Interviewer: The target is a DUF6916 domain-containing protein from Paenibacillus: MTEVQAYKNAVNGKFQVLGVEPLLELELVNVEDRGVSGGYESFTLVFRGPQTPFIPQQTIVLRHADLEDEAMLVVPIGQDASGYKYEAVFNRLAQL

The starting minibinder is: RLILNLRFSIKRDEPDKPPSEEEKKEFLEAAKKKAEKEFGKVVEARVREGEGNFLIAVLFVEEQ

The two are predicted to dock like this:
Amino acid sequence: MTEVQAYKNAVNGKFQVLGVEPLLELELVNVEDRGVSGGYESFTLVFRGPQTPFIPQQTIVLRHADLEDEAMLVVPIGQDASGYKYEAVFNRLAQL
Amino acid sequence: RLILNLRFSIKRDEPDKPPSEEEKKEFLEAAKKKAEKEFGKVVEARVREGEGNFLIAVLFVEEQ
């Protein structure tokens, strides 16, 4: 299980969307860490992607050179001149 | 108690018209119904606007 700090360290890094040709990469632009509440850890990854393709809300597998592959539900949240922004919200049991 | 942070979004077709309060409420109620059906009781819900004519439902759900 990838620690939230590893994602924070990967901000501005490129994540490959697996199973997509030609190569599709998203850039991790922010980590919104809500911490642990009620035994659950919650944090949100914010990605930027190109104008094409648009990714509708769905689960995709993302690869970063320094991290394990991770399946994430991405939710498109906006579009500007650079492309689309997406959020992936993590809700998982806290580890202590 | 377990509180989950969930999101749903939609891109609106009318970029030059801001969403009405009624439209935002209808979207949020639909998102709340979906979340209650699949996860549990919605304890907080709000809608936010995203650039490029998006609406985003932000839900907090108490899981059973």
């Amino acid at each position: 299980m990838t620690e939230v700090q590893a994602y924070k360290n990967a901000v501005n890094g490129k994540f490959q969307v697996l199973g997509v040709e030609p190569l599709l990469e998203l850039e991790l632009v922010n980590v919104e860490d809500r911490g642990v509440s009620g035994g659950y850890e919650s944090f949100t990854l914010v990605f930027r992607g190109p104008q094409t393709p648009f990714i509708p809300q769905q689960t995709i597998v993302l690869r970063h050179a320094d991290l394990e592959d991770e399946a994430m539900l991405v939710v498109p949240i906006g579009q500007d001149a650079s492309g689309y922004k997406y959020e992936a919200v993590f809700n998982r049991l806290a580890q202590l | 108690r377990l509180i989950l942070n969930l999101r749903f979004s939609i891109k609106r077709d009318e970029p030059d018209k801001p969403p009405s309060e009624e439209e935002k409420k209808e979207f949020l109620e639909a998102a709340k119904k979906k979340a209650e059906k699949e996860f549990g009781k919605v304890v907080e819900a709000r809608v936010r606007e995203g650039e490029g004519n998006f609406l985003i439902a932000v839900l907090f759900v108490e899981e059973q």

Designer: Every structure and binding change here is a computed prediction, not a measurement.

Interviewer: The first step is N5G/R48K. In the binder's first strand, N5 rests against target V89 and makes a backbone hydrogen bond to N91. In its second, R48 forms a salt bridge with target E87. Is predicted binding tighter or looser?

Designer: Looser, so the starting design remains the running best. The backbone bond and salt bridge survive, but glycine has no side chain to cover V89. That loss, or glycine's flexibility in a strand, may contribute, though the lysine could matter too.

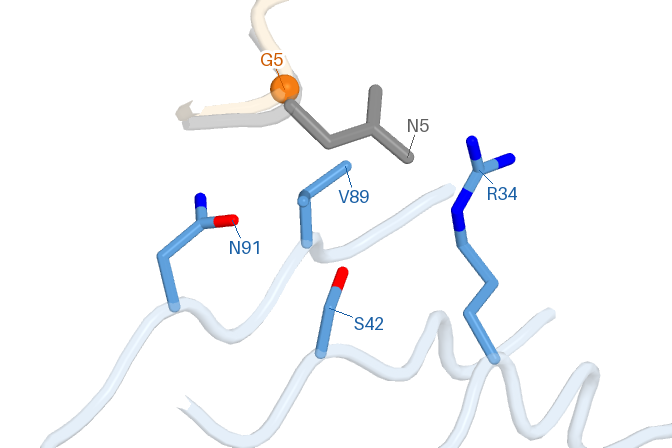
N5G near target R34, S42, V89 and N91, with the old side chain gray, the new one orange and target residues blue. Only one of the repeated predictions is pictured each time, with dashes for its possible hydrogen bonds; only those that persist from model to model count as bonds in the text.

Interviewer: Next is N5E/K11Q/I56V. Besides N5, this changes K11, which hydrogen-bonds to target Q79, and third-strand I56, which lies against target I77. What does it do to binding?

Designer: It improves predicted binding, and all three swaps carry forward. E5 keeps the asparagine's contacts and adds a salt bridge to target R34, while Q11 and V56 keep their predecessors' partners. The new charge pair is the likeliest reason, though it isn't tested alone.

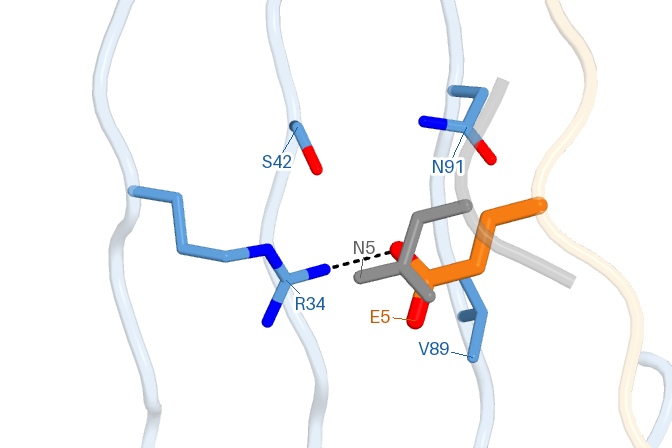
N5E with target R34, S42, V89 and N91.

Interviewer: L2W/E5N/Q11H changes loop residue L2, which leans on target Y40, along with the partners of target R34 and Q79. Does the binder become less sticky?

Designer: Yes, much less, by prediction. W2 still meets Y40, and binder L4 gains contact with target N91. But N5 gives up the salt bridge, and H11 only grazes Q79 and Y84. Losing those polar links probably outweighs the added packing.

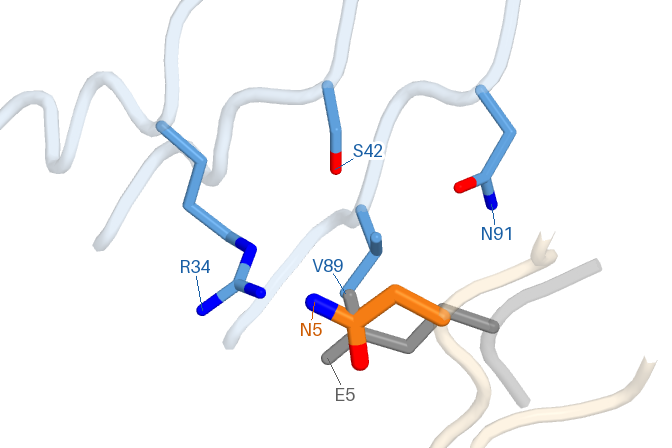
E5N with target R34, S42, V89 and N91.

Interviewer: L2P/F8I replaces that same leucine beside target Y40, plus first-strand F8, which just brushes target Q57 and V75. Tighter or looser than the running best?

Designer: Tighter in the model, so both swaps stay. P2 holds on to Y40 and I8 skims Q57. Binder L4 settles against target N91, while binder R7 loses a backbone hydrogen bond to Q57. Proline may steady the loop and isoleucine suits a strand, but the contacts don't settle the cause.

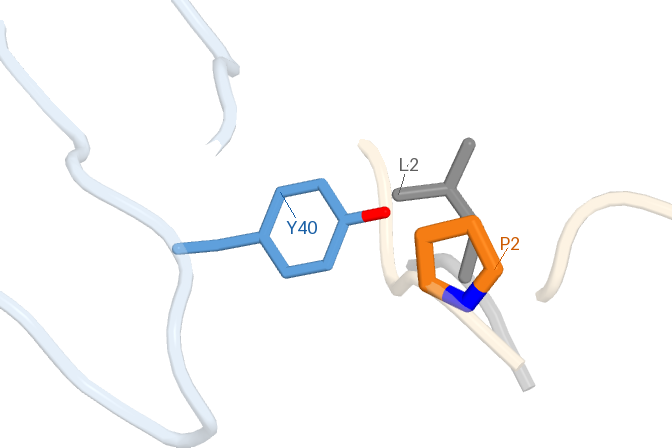
L2P beside target Y40.

Interviewer: Now E51Y/V56Y. The binder's loop residue E51 pairs backbones with target Q79 but sits near the like-charged D80, and V56 touches target I77. What is the effect?

Designer: Predicted binding suffers badly. Y51 keeps the Q79 pairing, bonds to I77's backbone and lies against G78 and K85, and Y56 still touches I77. Yet the binder loses R48's salt bridge, G52's backbone pairing with Q79 and L4's contact with N91. The bulky rings may push the interface out of alignment.

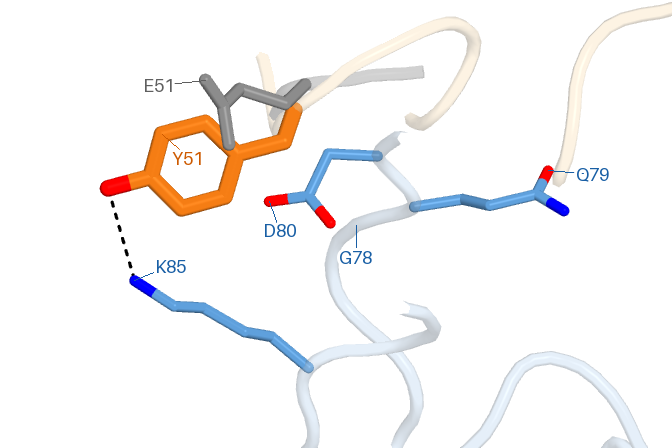
E51Y with target G78, Q79, D80 and K85.

Interviewer: E5L/R7I/Q11I replaces the partners of target R34 and Q79, and also R7. That arginine lies across target V75 and V89 and forms a salt bridge with E87, though it is near the positive R34. Does stickiness drop?

Designer: Yes, the predicted drop is large. L5 and I7 still nestle against the target, but the salt bridges are gone. I11 loses the Q79 bond and scarcely reaches target F54. Hydrophobic contact alone seems a poor substitute on this partly charged surface.

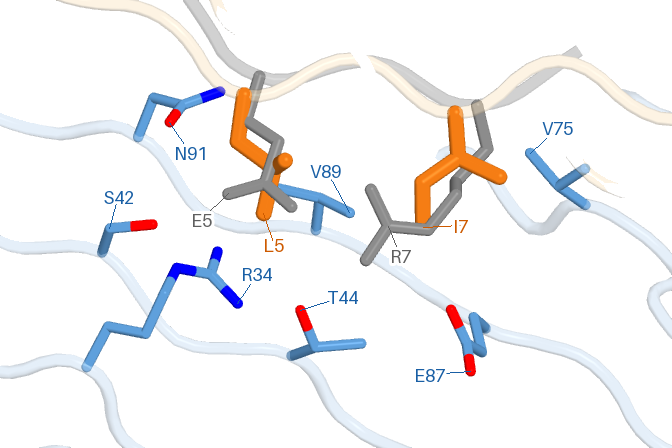
R7I and E5L with target R34, S42, T44, V75, E87, V89 and N91.

Interviewer: In L4P/R48K, first-strand L4 touches target N91, and R48 pairs with target E87. Is the grip tighter or looser?

Designer: Far looser, the model says. P4 still touches N91, K48 keeps the salt bridge, and R7 regains its Q57 bond, so the contacts don't explain it. Proline lacks a backbone NH and may distort the strand. Lysine at 48 also appeared in an earlier losing step, so it remains a suspect.

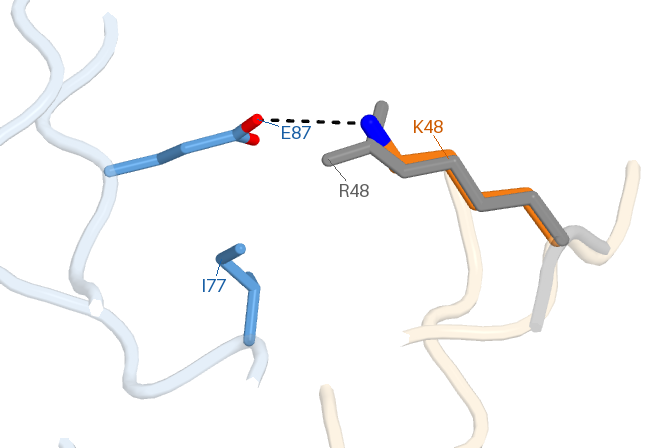
R48K with target I77 and E87.

Interviewer: L6K/E63P changes residues in the first and third strands, neither in steady contact with the target. What happens to binding?

Designer: It improves in the prediction, making this the running best. K6 lightly brushes target N91, and P63 stays clear. Binder R7 recovers its backbone bond to Q57, while E5 slips off V89. No clear cause emerges, and the effect may work through the binder's own shape.

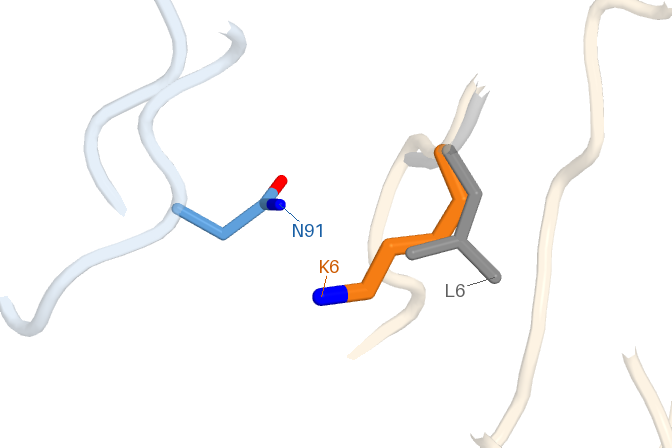
L6K beside target N91.

Interviewer: R7Q/S9A replaces the arginine paired with target E87, and first-strand S9, which hydrogen-bonds to the backbone of target P76. Less sticky?

Designer: Yes, it is expected to be far less sticky. Q7 still covers V75 and V89 but offers E87 only a neutral hydrogen bond, and drops the Q57 bond. A9 has no hydroxyl for P76. Binder E5 returns to V89, which apparently can't make up for the weakened polar links.

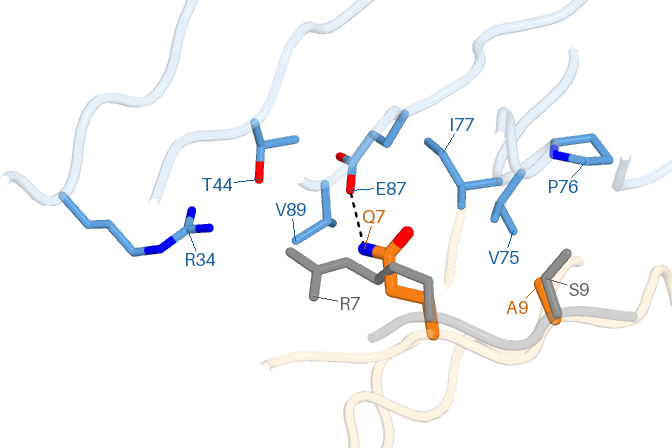
R7Q and S9A with target R34, T44, V75, P76, I77, E87 and V89.

Interviewer: F54W/V56T alters the third strand. Binder F54 sits against target P76, I77, G78 and Y84, and V56 against I77. Tighter or looser?

Designer: Predicted to be looser. W54 keeps those neighbours and also reaches the target's own F54, but T56 only skims P76 and I77. The polar threonine may suit that hydrophobic patch poorly, or the larger ring may crowd it.

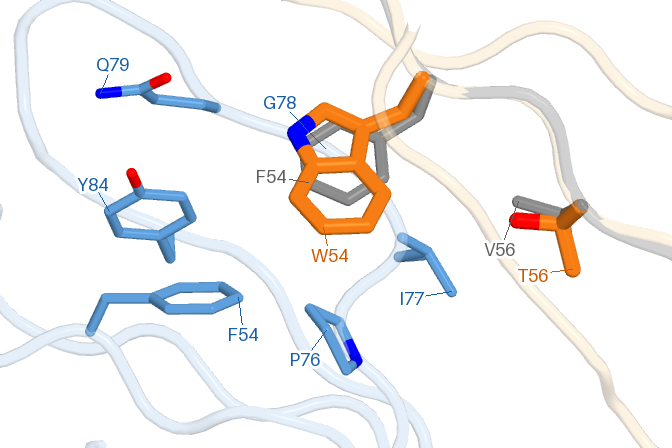
Binder F54W and V56T with target F54, P76, I77, G78, Q79 and Y84.

Interviewer: R7F/G50I/F54H changes the arginine at target E87, the ring beside target Y84, and second-strand G50, which grazes target I77. And binding?

Designer: It is predicted to be severely impaired, and the model can't place the binder reliably, so there are no new contacts to read. Phenylalanine can't form a salt bridge, histidine is more polar than the ring it replaces, and isoleucine adds bulk. Any of these could contribute.

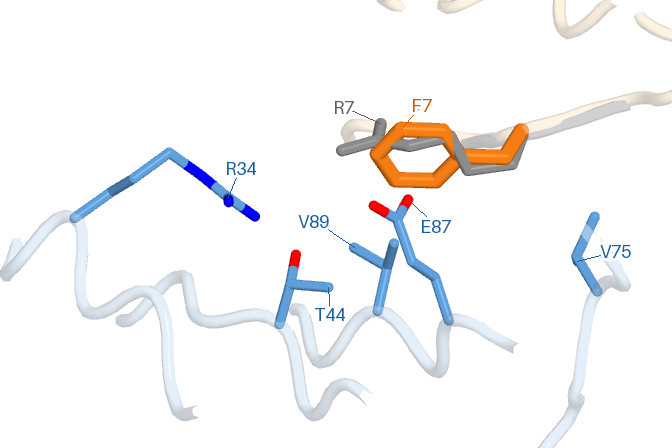
R7F, laid onto the earlier design's pose, with target R34, T44, V75, E87 and V89.

Interviewer: Next is L4D/E5M. L4 now touches target Y40 and N91, while E5 pairs with R34 and bonds to N91 through its backbone. Does the binder lose stickiness?

Designer: Yes, as modelled. D4 hydrogen-bonds to N91 but leaves Y40, and M5 lies against R34 without a charge to match it. The backbone bond to N91 now comes from binder I3. The lost packing and salt bridge plausibly cost more than the new bonds return.

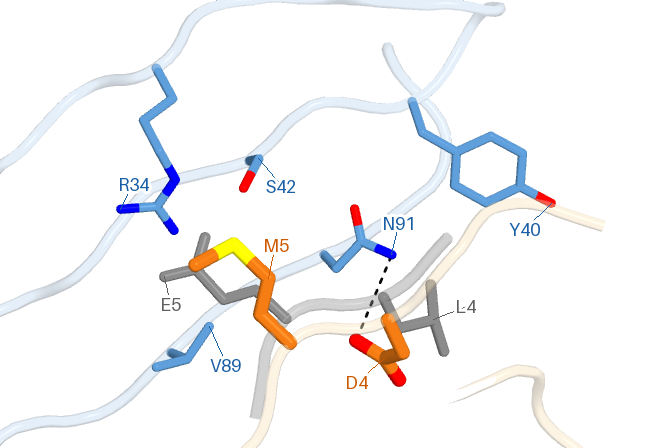
E5M and L4D with target R34, Y40, S42, V89 and N91.

Interviewer: E5R/F54Y reverses the charge facing target R34 and adds a hydroxyl to the binder's ring beside target P76 and Y84. Tighter or looser?

Designer: Much looser by prediction, with no trustworthy bound arrangement. Arginine would be expected to repel R34, and the hydroxyl may lack room or a partner. Their effects can't be separated.

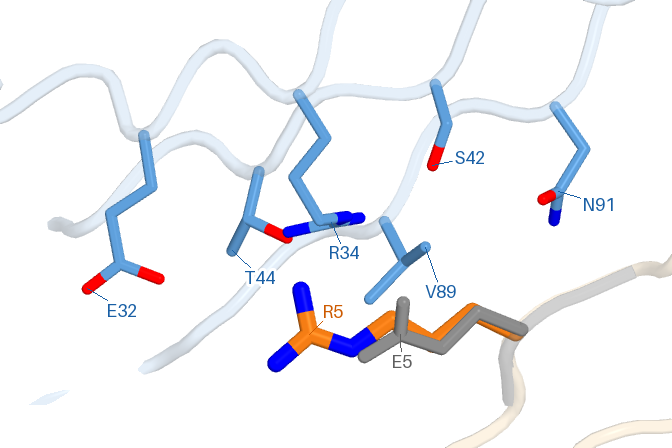
E5R, laid onto the earlier design's pose, with target E32, R34, S42, T44, V89 and N91.

Interviewer: P2L/R7K restores leucine in place of the proline on target Y40, and puts lysine where arginine meets target V75, V89 and E87. The effect?

Designer: Predicted binding falls sharply. L2 still meets Y40, and K7 keeps the packing, the salt bridge and the Q57 bond, so the contacts offer little explanation. Arginine's broad, flat tip may fit better than lysine's, or the loop may miss proline's rigidity.

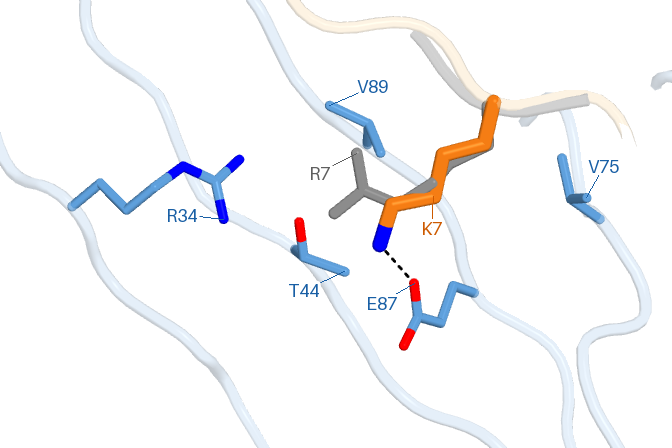
R7K with target R34, T44, V75, E87 and V89.

Interviewer: R1N/E14D/F39Y/V58T changes two loop residues, one in the helix and one in the third strand. None touches the target steadily. Less sticky?

Designer: No, stickier in the model, and all four join the running best. Only Y39 reaches the target, just brushing L73. Binder E5 regains V89, and R7 trades its Q57 bond for a hydrogen bond to target T44. A subtle repositioning may help, but no single swap can be credited.

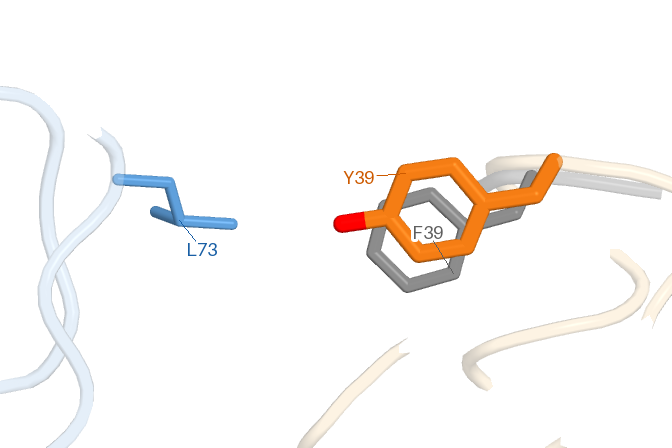
F39Y beside target L73.

Interviewer: Now E5R/R48Q/E51D/V56F. E5 and R48 form salt bridges with target R34 and E87, E51 pairs backbones with Q79, and V56 touches I77. Tighter or looser?

Designer: The prediction is far looser. R5 hydrogen-bonds to T44 but puts a positive charge beside R34, and binder R7 loses T44 and V89. Q48 lets go of the target, while D51 and F56 keep the old contacts. The broken charge pairs are the likeliest cause.

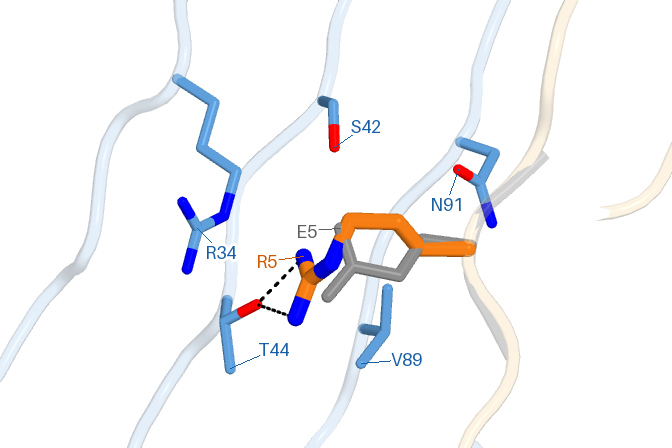
E5R with target R34, S42, T44, V89 and N91.

Interviewer: E5L/F54P replaces the glutamate at target R34 and the binder's ring against target P76, I77, G78 and Y84. What does that do?

Designer: It greatly impairs predicted binding, and no dependable complex emerges. Leucine can't pair with R34's charge, and proline probably both uncovers the patch and disturbs the third strand.

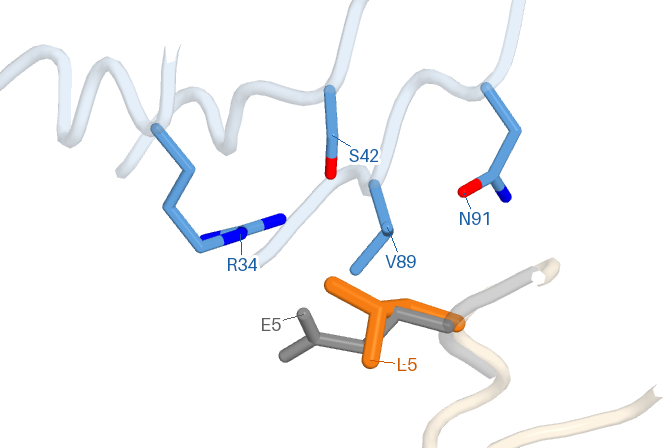
E5L, laid onto the earlier design's pose, with target R34, S42, V89 and N91.

Interviewer: Which design is best overall?

Designer: The one carrying R1N/L2P/N5E/L6K/F8I/K11Q/E14D/F39Y/I56V/V58T/E63P. Its interface is confidently modelled, and it is predicted to bind far better than the start: NPILEKRISIQRDDPDKPPSEEEKKEFLEAAKKKAEKEYGKVVEARVREGEGNFLVATLFVEPQ

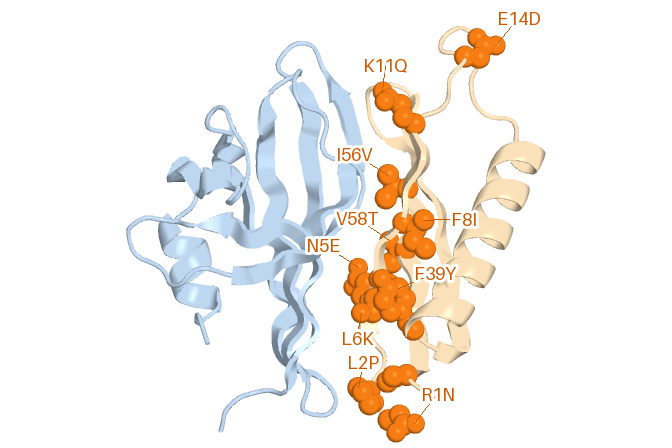
The final complex, with the target pale blue, the binder pale orange and side chains that differ from the start as orange spheres.

Interviewer: What does this target want from a binder?

Designer: The predictions favor matched charges beside hydrophobic packing, though every step combines swaps, so individual preferences are inferences. They favor glutamate at binder position 5 for target R34, and arginines at 7 and 48 for E87, with R7 also covering V75 and V89. Serine at 9 and glutamine at 11 supply hydrogen bonds to P76 and Q79, and the backbones at 51 and 52 also hold Q79.

For packing, they favor proline at 2 and leucine at 4 against target Y40, phenylalanine at 54 against P76 through G78 and Y84, and a compact hydrophobic residue at 56 against I77.

They disfavor neutral or positive residues at 5, replacing either arginine even with lysine, aromatic rings at 51 or 56, and proline at 4 or 54.